# Editing a Nanobody Against a DUF1492 Domain-Containing Protein

The target is a DUF1492 domain-containing protein from Clostridium sp., and the binder is a nanobody.

Target sequence: MTYQEKVKFLKRYQQIDMEINQLLLEKSEIFALGTKITPTYSNMPKGTGTSDKVQSTIEKLEAQENKINQKVDLLYKVKEDIEKTLYTVKDDTLRVLLRYRYINGLTWEKIAVNMHYTYQWVCKLHGEALRKLRVDSN

Starting nanobody: EVQLVESGGGLVQPGGSLRLSCTASGMIDSLRIMGWYRQAPGNQRELAATISNGGSAVYADSVKGRFTISRDKNTVYLQMNSLKPEDTAVYYCHLTLYSIGSGLQDYWGQGTQVTVSS

Modelled complex:
């Protein structure tokens, strides 16, 4: 695997996590619209009424929850795959650095503070960690 | 088990301010969305505000510009300014998390009364 392919593999956890957060915010918006009492356009023709709005909202919430649950299942599978892959790096310091970055989501600056390294040293260690990382191609 | 501890409700005059807080304990490293819903007598429970672990917030139109949601790890705050009698309700802390095997889970606080009257 190339350097860029390894980074893409390791970033999958954070990417799915961000997608789940967006789906959760969308769920909140569906709920807010479905429970809104104030009509915005009182002169417009009403649809089929309040019970139809409630039923449509319930259906949208259920569909959104199914999407979220599917992504949650994927998130935990990807986390497990990444955690197993991190153990291909024998050096404990390099493994901690990768976990800080790709599981905990820390910035490079925060990693440097936590490990008591310079920013430049963290970047060097990251490169070494990726060289030692063995990712299954499948 | 997740537990929610709410505080900050009470009686206030119109135009006044209150700050609600809610702290989650238990599976806190799985927290995704925290927020506040409210329910006045005879009404459905409605969203007041939510905030993600990334800091993105959603507000109901009725509270925009007056309420501000913020979050520090497992604690969510609702700063309520320029309070009106129609803000009188029980305010419920809400959180959503997910876990292996259980999927998406919602938890609700016991509620705290906010009363806005002269």
């Amino acid at each position: 695997m190339t350097y860029q392919e390894k980074v893409k593999f390791l970033k999958r956890y954070q990417q799915i996590d961000m997608e789940i957060n967006q789906l959760l915010l969308e769920k909140s918006e569906i709920f807010a619209l479905g429970t809104k009492i104030t009509p915005t356009y009182s002169n417009m023709p009403k649809g089929t009424g309040t019970s139809d709005k409630v039923q449509s909202t319930i259906e949208k919430l259920e569909a959104q929850e199914n999407k979220i649950n599917q992504k949650v299942d994927l998130l935990y599978k990807v986390k497990e795959d990444i955690e197993k892959t991190l153990y291909t790096v024998k050096d404990d310091t390099l493994r901690v650095l990768l976990r800080y970055r790709y599981i905990n989501g820390l910035t490079w600056e925060k990693i440097a503070v936590n490990m008591h390294y310079t920013y430049q040293w963290v970047c060097k260690l990251h490169g070494e960690a990726l060289r030692k990382l063995r990712v299954d191609s499948n | 088990e997740v537990q929610l501890v709410e505080s900050g409700g009470g009686l206030v005059q119109p135009g006044g301010s209150l700050r609600l807080s809610c702290t989650a304990s238990g599976m806190i490293d799985s927290l995704r969305i925290m927020g506040w819903y409210r329910q006045a007598p005879g009404n459905q429970r409605e969203l007041a505000a939510t905030i993600s672990n990334g800091g993105s917030a959603v507000y109901a139109d009725s509270v925009k510009g007056r309420f501000t949601i913020s979050r520090d790890k497992n604690t969510v705050y609702l700063q309520m300014n320029s309070l009106k009698p129609e803000d009188t309700a029980v305010y419920y802390c809400h959180l959503t998390l997910y876990s292996i095997g259980s999927g998406l889970q919602d938890y609700w606080g016991q509620g705290t009364q906010v009363t806005v009257s002269s």

Every structure and every binding outcome below was computed, and nothing was measured in a laboratory. Residues are numbered straight along each chain as shown, not by an antibody scheme.

## 1. Positions 33, 99 and 104

The first trial edited the starting nanobody, the first parent sequence, in three places: I to F at position 33 in CDR1, and S to K at position 99 and L to D at position 104 in CDR3. I33 packed against the target's L24 and L25, L104 sat against the target's L24 and I68, and S99 only grazed the target's Y76.

The triple edit was predicted to weaken binding, so the parent sequence stayed. The model no longer placed the edited residues with confidence. A likely contributor is D104, which put a charge where a greasy side chain had met L24 and I68, though the three edits can't be separated.

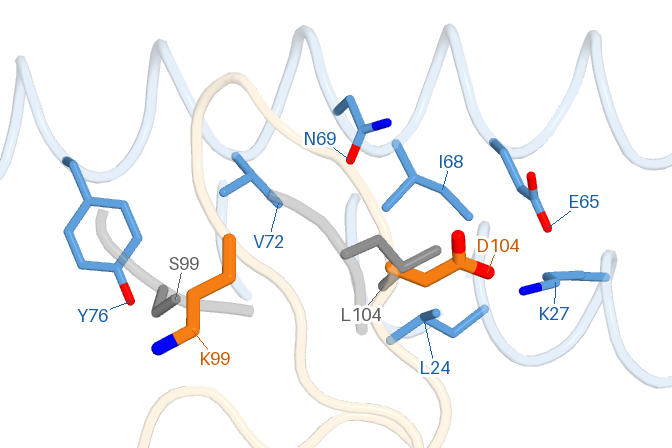
L to D at position 104 and S to K at position 99, laid onto the earlier design's pose, near target residues L24, E65, I68 and Y76; old side chains are gray, new ones orange and the target's residues blue. The close-ups each come from a single predicted structure, whose polar contacts are dashed; the text counts only contacts that most of the models share.

## 2. Positions 52, 58 and 96

Next came S to G at position 52 and V to G at position 58, both in CDR2, with T to P at position 96 in CDR3. In the parent sequence, S52 packed on the target's L25, V58 on its E29 and T96 on its L24.

This trial also scored below the parent sequence, and none of its edits was kept. No confident placement emerged for the three new residues. Glycine has no side chain to offer a neighbor, so the two G edits probably gave up contact, while proline may have stiffened the loop.

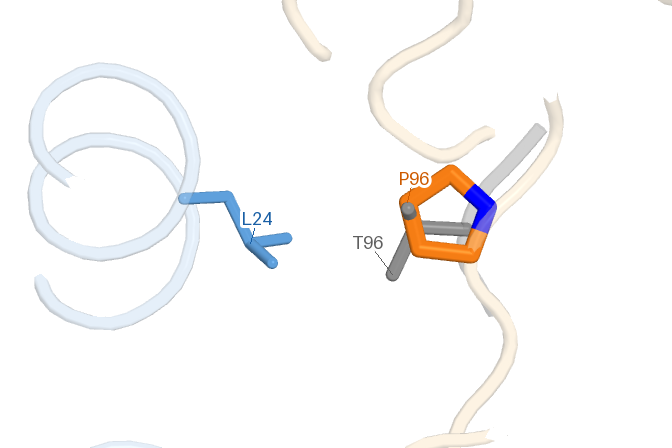
T to P at position 96, laid onto the earlier design's pose, beside target residue L24.

## 3. Positions 33, 54 and 104

This trial combined I to L at position 33, G to I at position 54 in CDR2, and L to I at position 104. I33 and L104 had the greasy contacts described above, while G54 had no steady contact with the target.

Binding was again predicted to weaken, and the parent sequence was unchanged. The model lost confidence in where all three residues sat. Two of the swaps kept both greasiness and size, so chemistry alone doesn't explain the result, and the trial can't say which edit mattered.

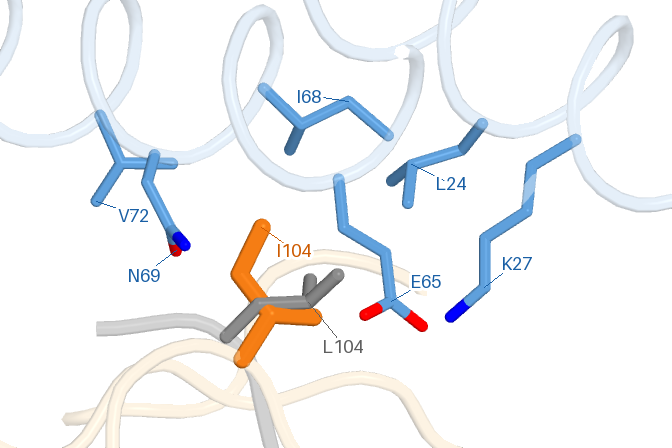
L to I at position 104, near target residues L24, E65, I68 and V72.

## 4. Positions 31, 33 and 56

Here L became G at position 31 in CDR1, I became L at position 33, and S became R at position 56 in CDR2. L31 had no steady contact, I33 packed on the target's L24 and L25, and S56 just brushed L25.

The outcome was a draw: predicted binding was about the same, and the edits were not carried forward. L33 kept both of I33's contacts, and R56 now packed on L25. Isoleucine and leucine are similar in size and greasiness, which fits the small effect.

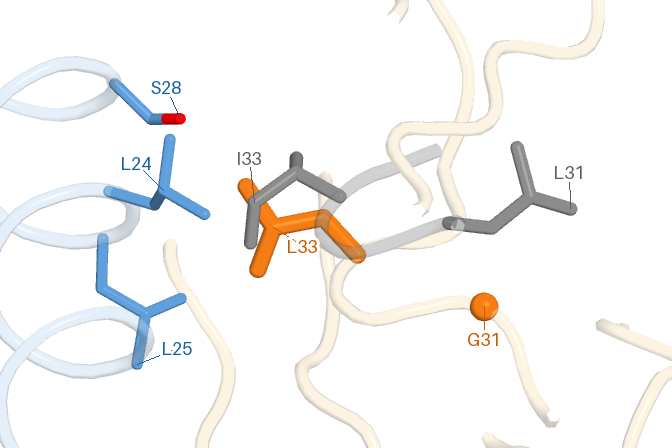
I to L at position 33 and L to G at position 31, near target residues L24, L25 and S28.

## 5. Position 106

A single edit followed, D to H at position 106, late in CDR3. D106 had only grazed the target's K27.

The edit was predicted to strengthen binding, and H106 joined the parent sequence. The new side chain formed a hydrogen bond to the target's E65. A plausible reason is charge: aspartate is negative, like E65, whereas histidine is not. Contacts shifted elsewhere too, with the binder's S56 now packing on L25 and V58 reaching S28, while I33 and S52 lost L25 and T96 lost L24.

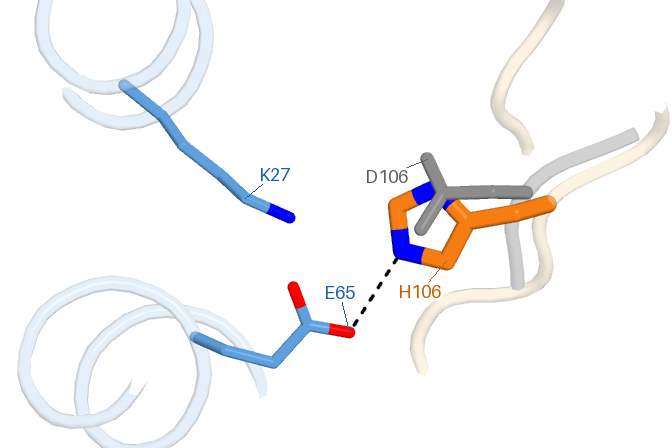
D to H at position 106, with target residues K27 and E65.

## 6. Position 58

The next edit was V to L at position 58, alone. In the new parent sequence, V58 packed on the target's S28 and E29.

This one scored far below the parent sequence, which kept its V58. The model had no confident placement for L58. Leucine is slightly larger than valine and just as greasy, so the contacts don't explain so large a drop.

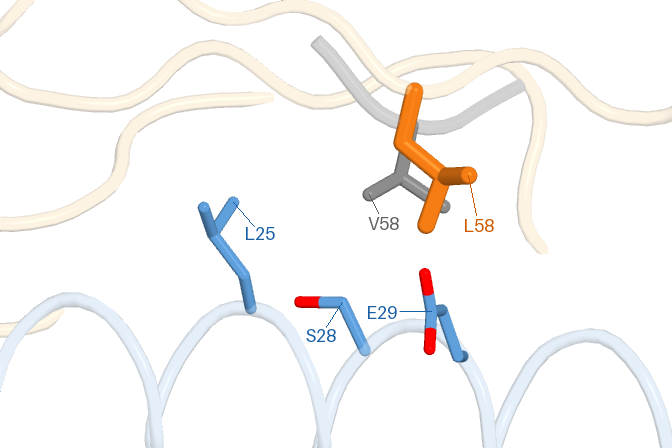
V to L at position 58, near target residues L25, S28 and E29.

## 7. Positions 56, 98 and 100

This trial changed S to E at position 56, Y to I at position 98 and I to T at position 100, the last two in CDR3. S56 packed on the target's L25 and I100 on its Y76. Y98 was the busiest: it hydrogen-bonded to D17, packed on I20, V72, L75 and Y76, and made a backbone hydrogen bond to Y76.

The combination was predicted to strengthen binding, and all three edits were carried forward. Yet I98 packed only on V72. E56 and T100 kept the contacts of the residues they replaced, and the binder's R32 gained a hydrogen bond to the target's N21. The contact list, shorter at position 98, doesn't account for the gain, and no single edit can be credited.

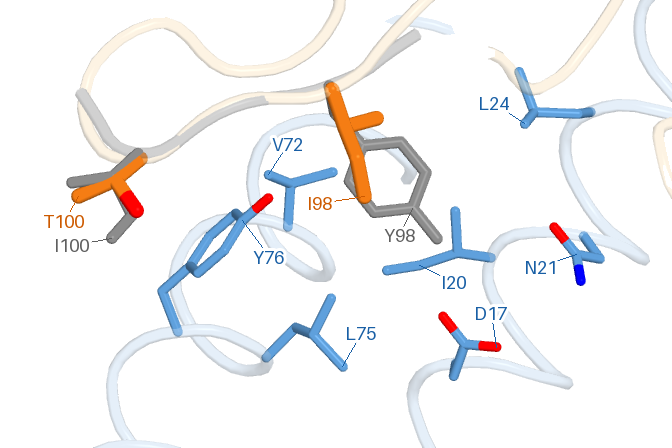
Y to I at position 98 and I to T at position 100, near target residues D17, I20, V72, L75 and Y76.

## 8. Positions 32, 33 and 58

R to Q at position 32 in CDR1 was tried with I to L at position 33 and V to N at position 58. R32 formed a salt bridge with the target's D17, hydrogen-bonded to N21 and packed on L24. I33 packed on L24, and V58 on S28 and E29.

Predicted binding fell by a large margin, and the parent sequence stood. None of the three new residues was placed confidently. Glutamine has no charge to pair with D17, which probably hurt, though the other edits may have contributed.

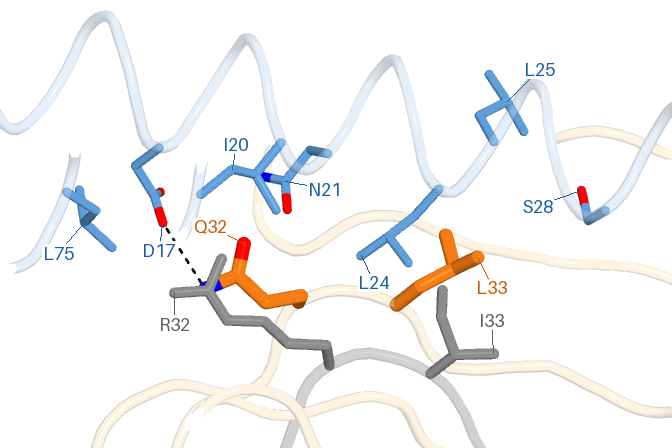
R to Q at position 32 and I to L at position 33, near target residues D17, N21, L24 and L25.

## 9. Positions 99, 103 and 104

Three CDR3 edits came together: S to G at position 99, G to L at position 103 and L to K at position 104. S99 and G103 made only light contact with the target. L104 packed on L24 and I68, and its backbone hydrogen-bonded to N69.

The result was far below the parent sequence, so nothing was kept. K104 did form a salt bridge with the target's E65 and a hydrogen bond to N69, and it still packed on I68. But it lost L24, and the binder's T100 lost Y76. The new charge pair evidently didn't make up for the rest of the change.

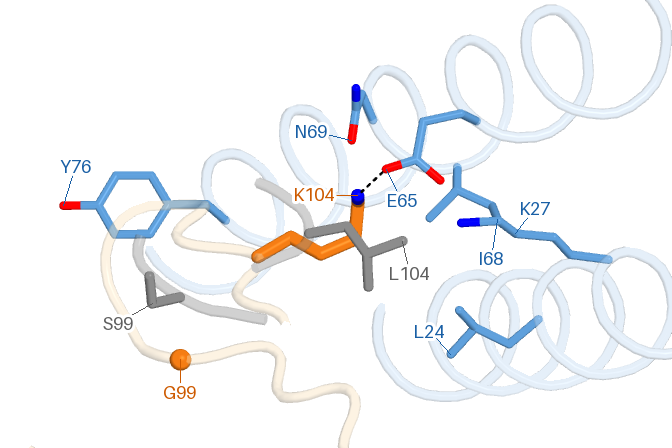
L to K at position 104 and S to G at position 99, near target residues L24, E65, I68 and N69.

## 10. Positions 32, 53 and 99

This trial paired R to S at position 32 with N to Q at position 53 in CDR2 and S to F at position 99. R32 held its contacts with D17, N21 and L24, N53 lightly touched N21, and S99 lightly touched V72 and Y76.

Binding was predicted to weaken greatly, leaving the parent sequence in place. The model found no confident placement for the new residues. Serine is short and uncharged, so it can't replace arginine's salt bridge to D17, a likely part of the loss.

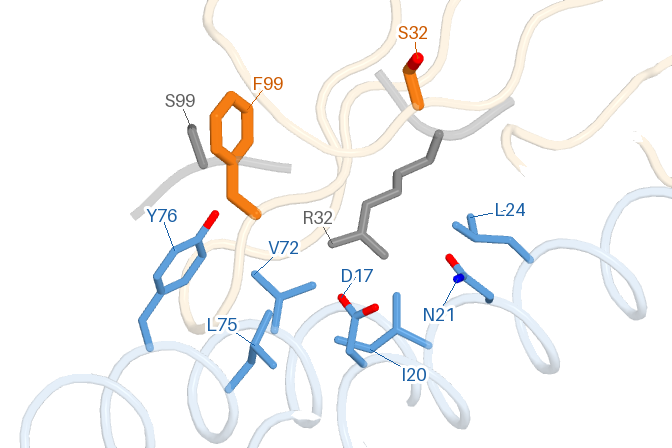
R to S at position 32 and S to F at position 99, laid onto the earlier design's pose, near target residues D17, N21, L24 and Y76.

## 11. Positions 98, 100 and 104

Position 98 went from I back to Y, alongside T to V at position 100 and L to P at position 104. I98 packed on the target's V72, T100 on its Y76, and L104 on L24 and I68, with its backbone hydrogen bond to N69.

The trial scored far below the parent sequence, and I98, T100 and L104 remained. No confident placement was found for the replacements. Proline lacks the backbone N–H of other residues and restricts the chain, so it may have disturbed the loop at position 104.

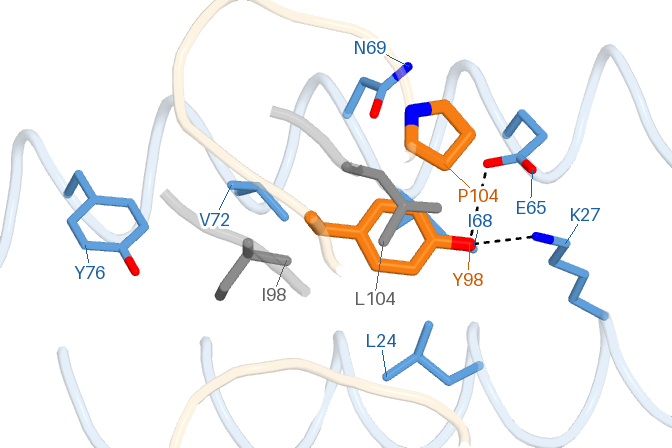
I to Y at position 98 and L to P at position 104, near target residues L24, I68, N69, V72 and Y76.

## 12. Positions 98, 99 and 100

I to W at position 98 was combined with S to F at position 99 and T to V at position 100. The old residues packed on V72, brushed V72 and Y76, and packed on Y76, respectively.

Predicted binding dropped sharply, and the edits were discarded. W98 actually touched more of the target, packing on I20, V72 and L75, and V100 kept Y76, while F99 had no steady contact. More contact at position 98 did not bring better predicted binding, and the contacts don't show why.

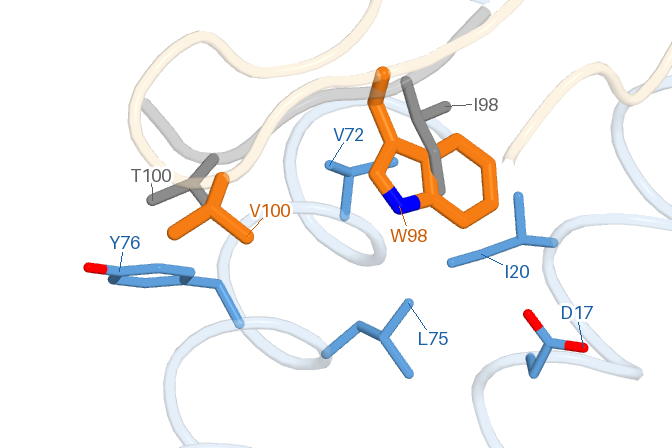
I to W at position 98 and T to V at position 100, near target residues I20, V72, L75 and Y76.

## 13. Positions 33, 53 and 106

The edits were I to T at position 33, N to L at position 53 and H to Q at position 106. I33 packed on the target's L24, N53 lightly touched N21, and H106 hydrogen-bonded to E65.

Together they were predicted to weaken binding, and the parent sequence carried on. T33 still packed on L24, but L53 had no steady contact and Q106 only grazed K27 and E65. Losing the hydrogen bond to E65 may have mattered, as may losing a polar side chain near N21.

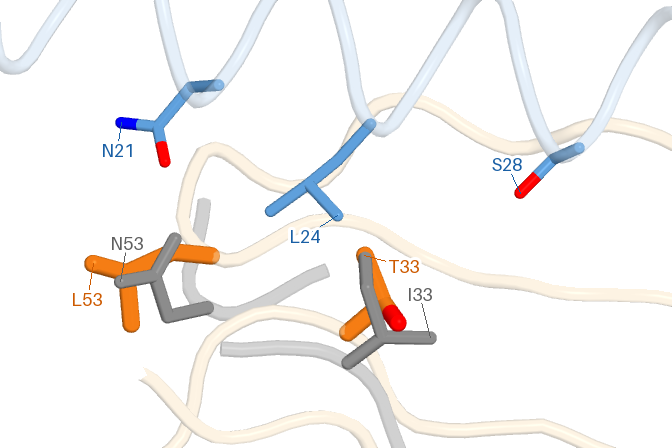
I to T at position 33 and N to L at position 53, near target residues N21, L24 and S28.

## 14. Position 106

Position 106 was then edited alone, H to E, again replacing the residue that hydrogen-bonded to the target's E65.

The edit scored below the parent sequence, and H106 stayed. E106 formed a salt bridge with the target's K27 but sat close to E65, which carries the same negative charge. That repulsion probably offset the new pairing. The binder's L104 also lost its packing on L24 and I68, although I33 gained L25 and N53 gained a hydrogen bond to N21.

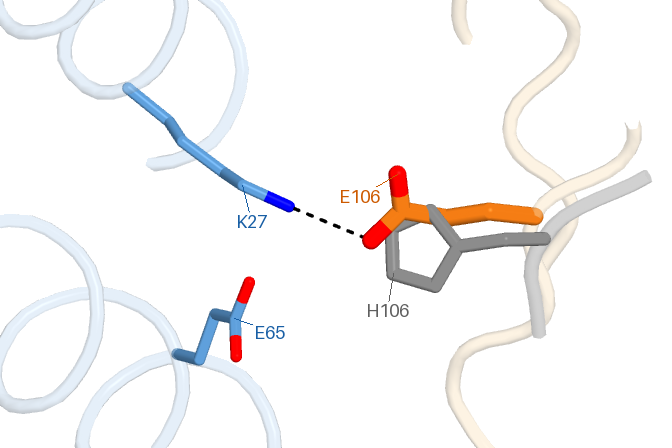
H to E at position 106, between target residues K27 and E65.

## 15. Positions 33, 58 and 97

This trial joined I to L at position 33, V to L at position 58 and L to Q at position 97 in CDR3. I33 packed on the target's L24, V58 on S28 and E29, and L97 had no steady contact.

The set was predicted to strengthen binding, and all three edits entered the parent sequence. L33 packed on both L24 and L25, L58 kept S28 and E29, and Q97 still made no steady contact. N53 gained a hydrogen bond to N21 and I98 gained Y76, while L47 lost F31 and T50 lost a hydrogen bond to S28. L58 had failed alone in an earlier parent sequence, so its effect seems to depend on its surroundings.

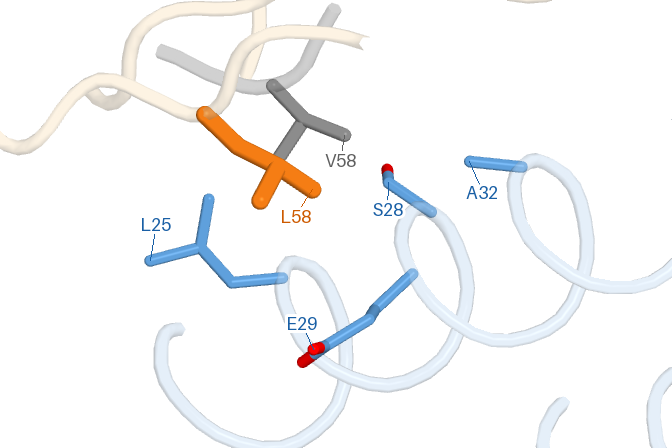
V to L at position 58, near target residues L25, S28, E29 and A32.

## 16. Positions 32, 33 and 104

R to K at position 32 was combined with L to I at position 33, reversing a recent edit, and L to Y at position 104. R32 paired with D17, bonded to N21 and packed on L24; L33 packed on L24 and L25; L104 packed on L24 and I68, with its backbone bonded to N69.

The outcome was far below the parent sequence, and all three edits were dropped. K32 kept the salt bridge to D17 and I33 kept both its contacts. Y104 gained hydrogen bonds to K27 and E65 but lost L24 and the backbone bond to N69. The listed contacts look rich, so they don't explain the size of the drop.

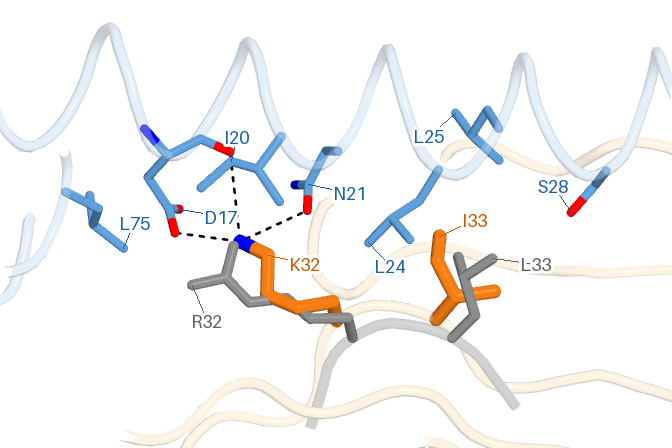
R to K at position 32 and L to I at position 33, near target residues D17, I20, N21, L24 and L25.

## The best design and what this target wants

The best design was the parent sequence left by trial 15, predicted to bind far better than the start. It carries L33, E56, L58, Q97, I98, T100 and H106.

Final nanobody: EVQLVESGGGLVQPGGSLRLSCTASGMIDSLRLMGWYRQAPGNQRELAATISNGGEALYADSVKGRFTISRDKNTVYLQMNSLKPEDTAVYYCHLTQISTGSGLQHYWGQGTQVTVSS

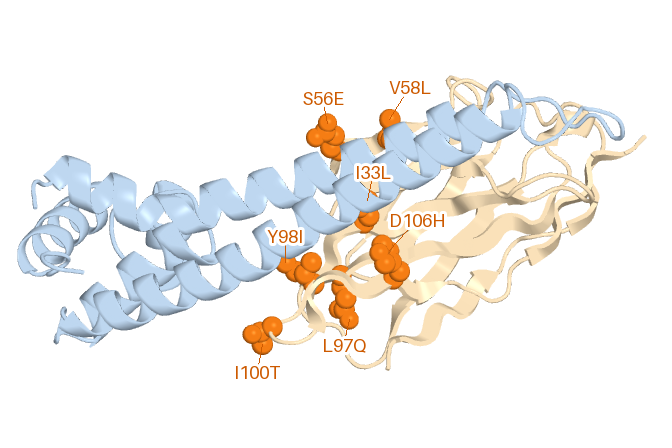
The whole final complex, with the target in pale blue, the binder in pale orange and the side chains that differ from the start as orange spheres.

The predictions favor a binder that combines a greasy core with a few well-placed polar contacts. At position 32, R pairs with the target's D17 and bonds to N21. Q, S and K all appeared in sets that scored far lower, so R is the safe choice, though none was tested alone. Position 33 wants a greasy side chain against L24 and L25. L and I both work there, and which is better seems to depend on the rest of the design.

Position 104 favors L, set against L24 and I68. D, I, K, P and Y all came in losing sets, so even a new bond to E65 was no guarantee of a gain, but no trial isolated this position. At position 98, I sits in the best design against V72 and Y76, and the larger Y and W came in losing sets after it was adopted. Contact count alone is a poor guide there.

Position 106 gives the clearest lesson, because two edits were made alone: H, facing E65, was favored over both D and E. Avoid negative charge there. Position 58 accepts L in the final design, but the same edit failed alone earlier, so it should be retested whenever its neighbors change.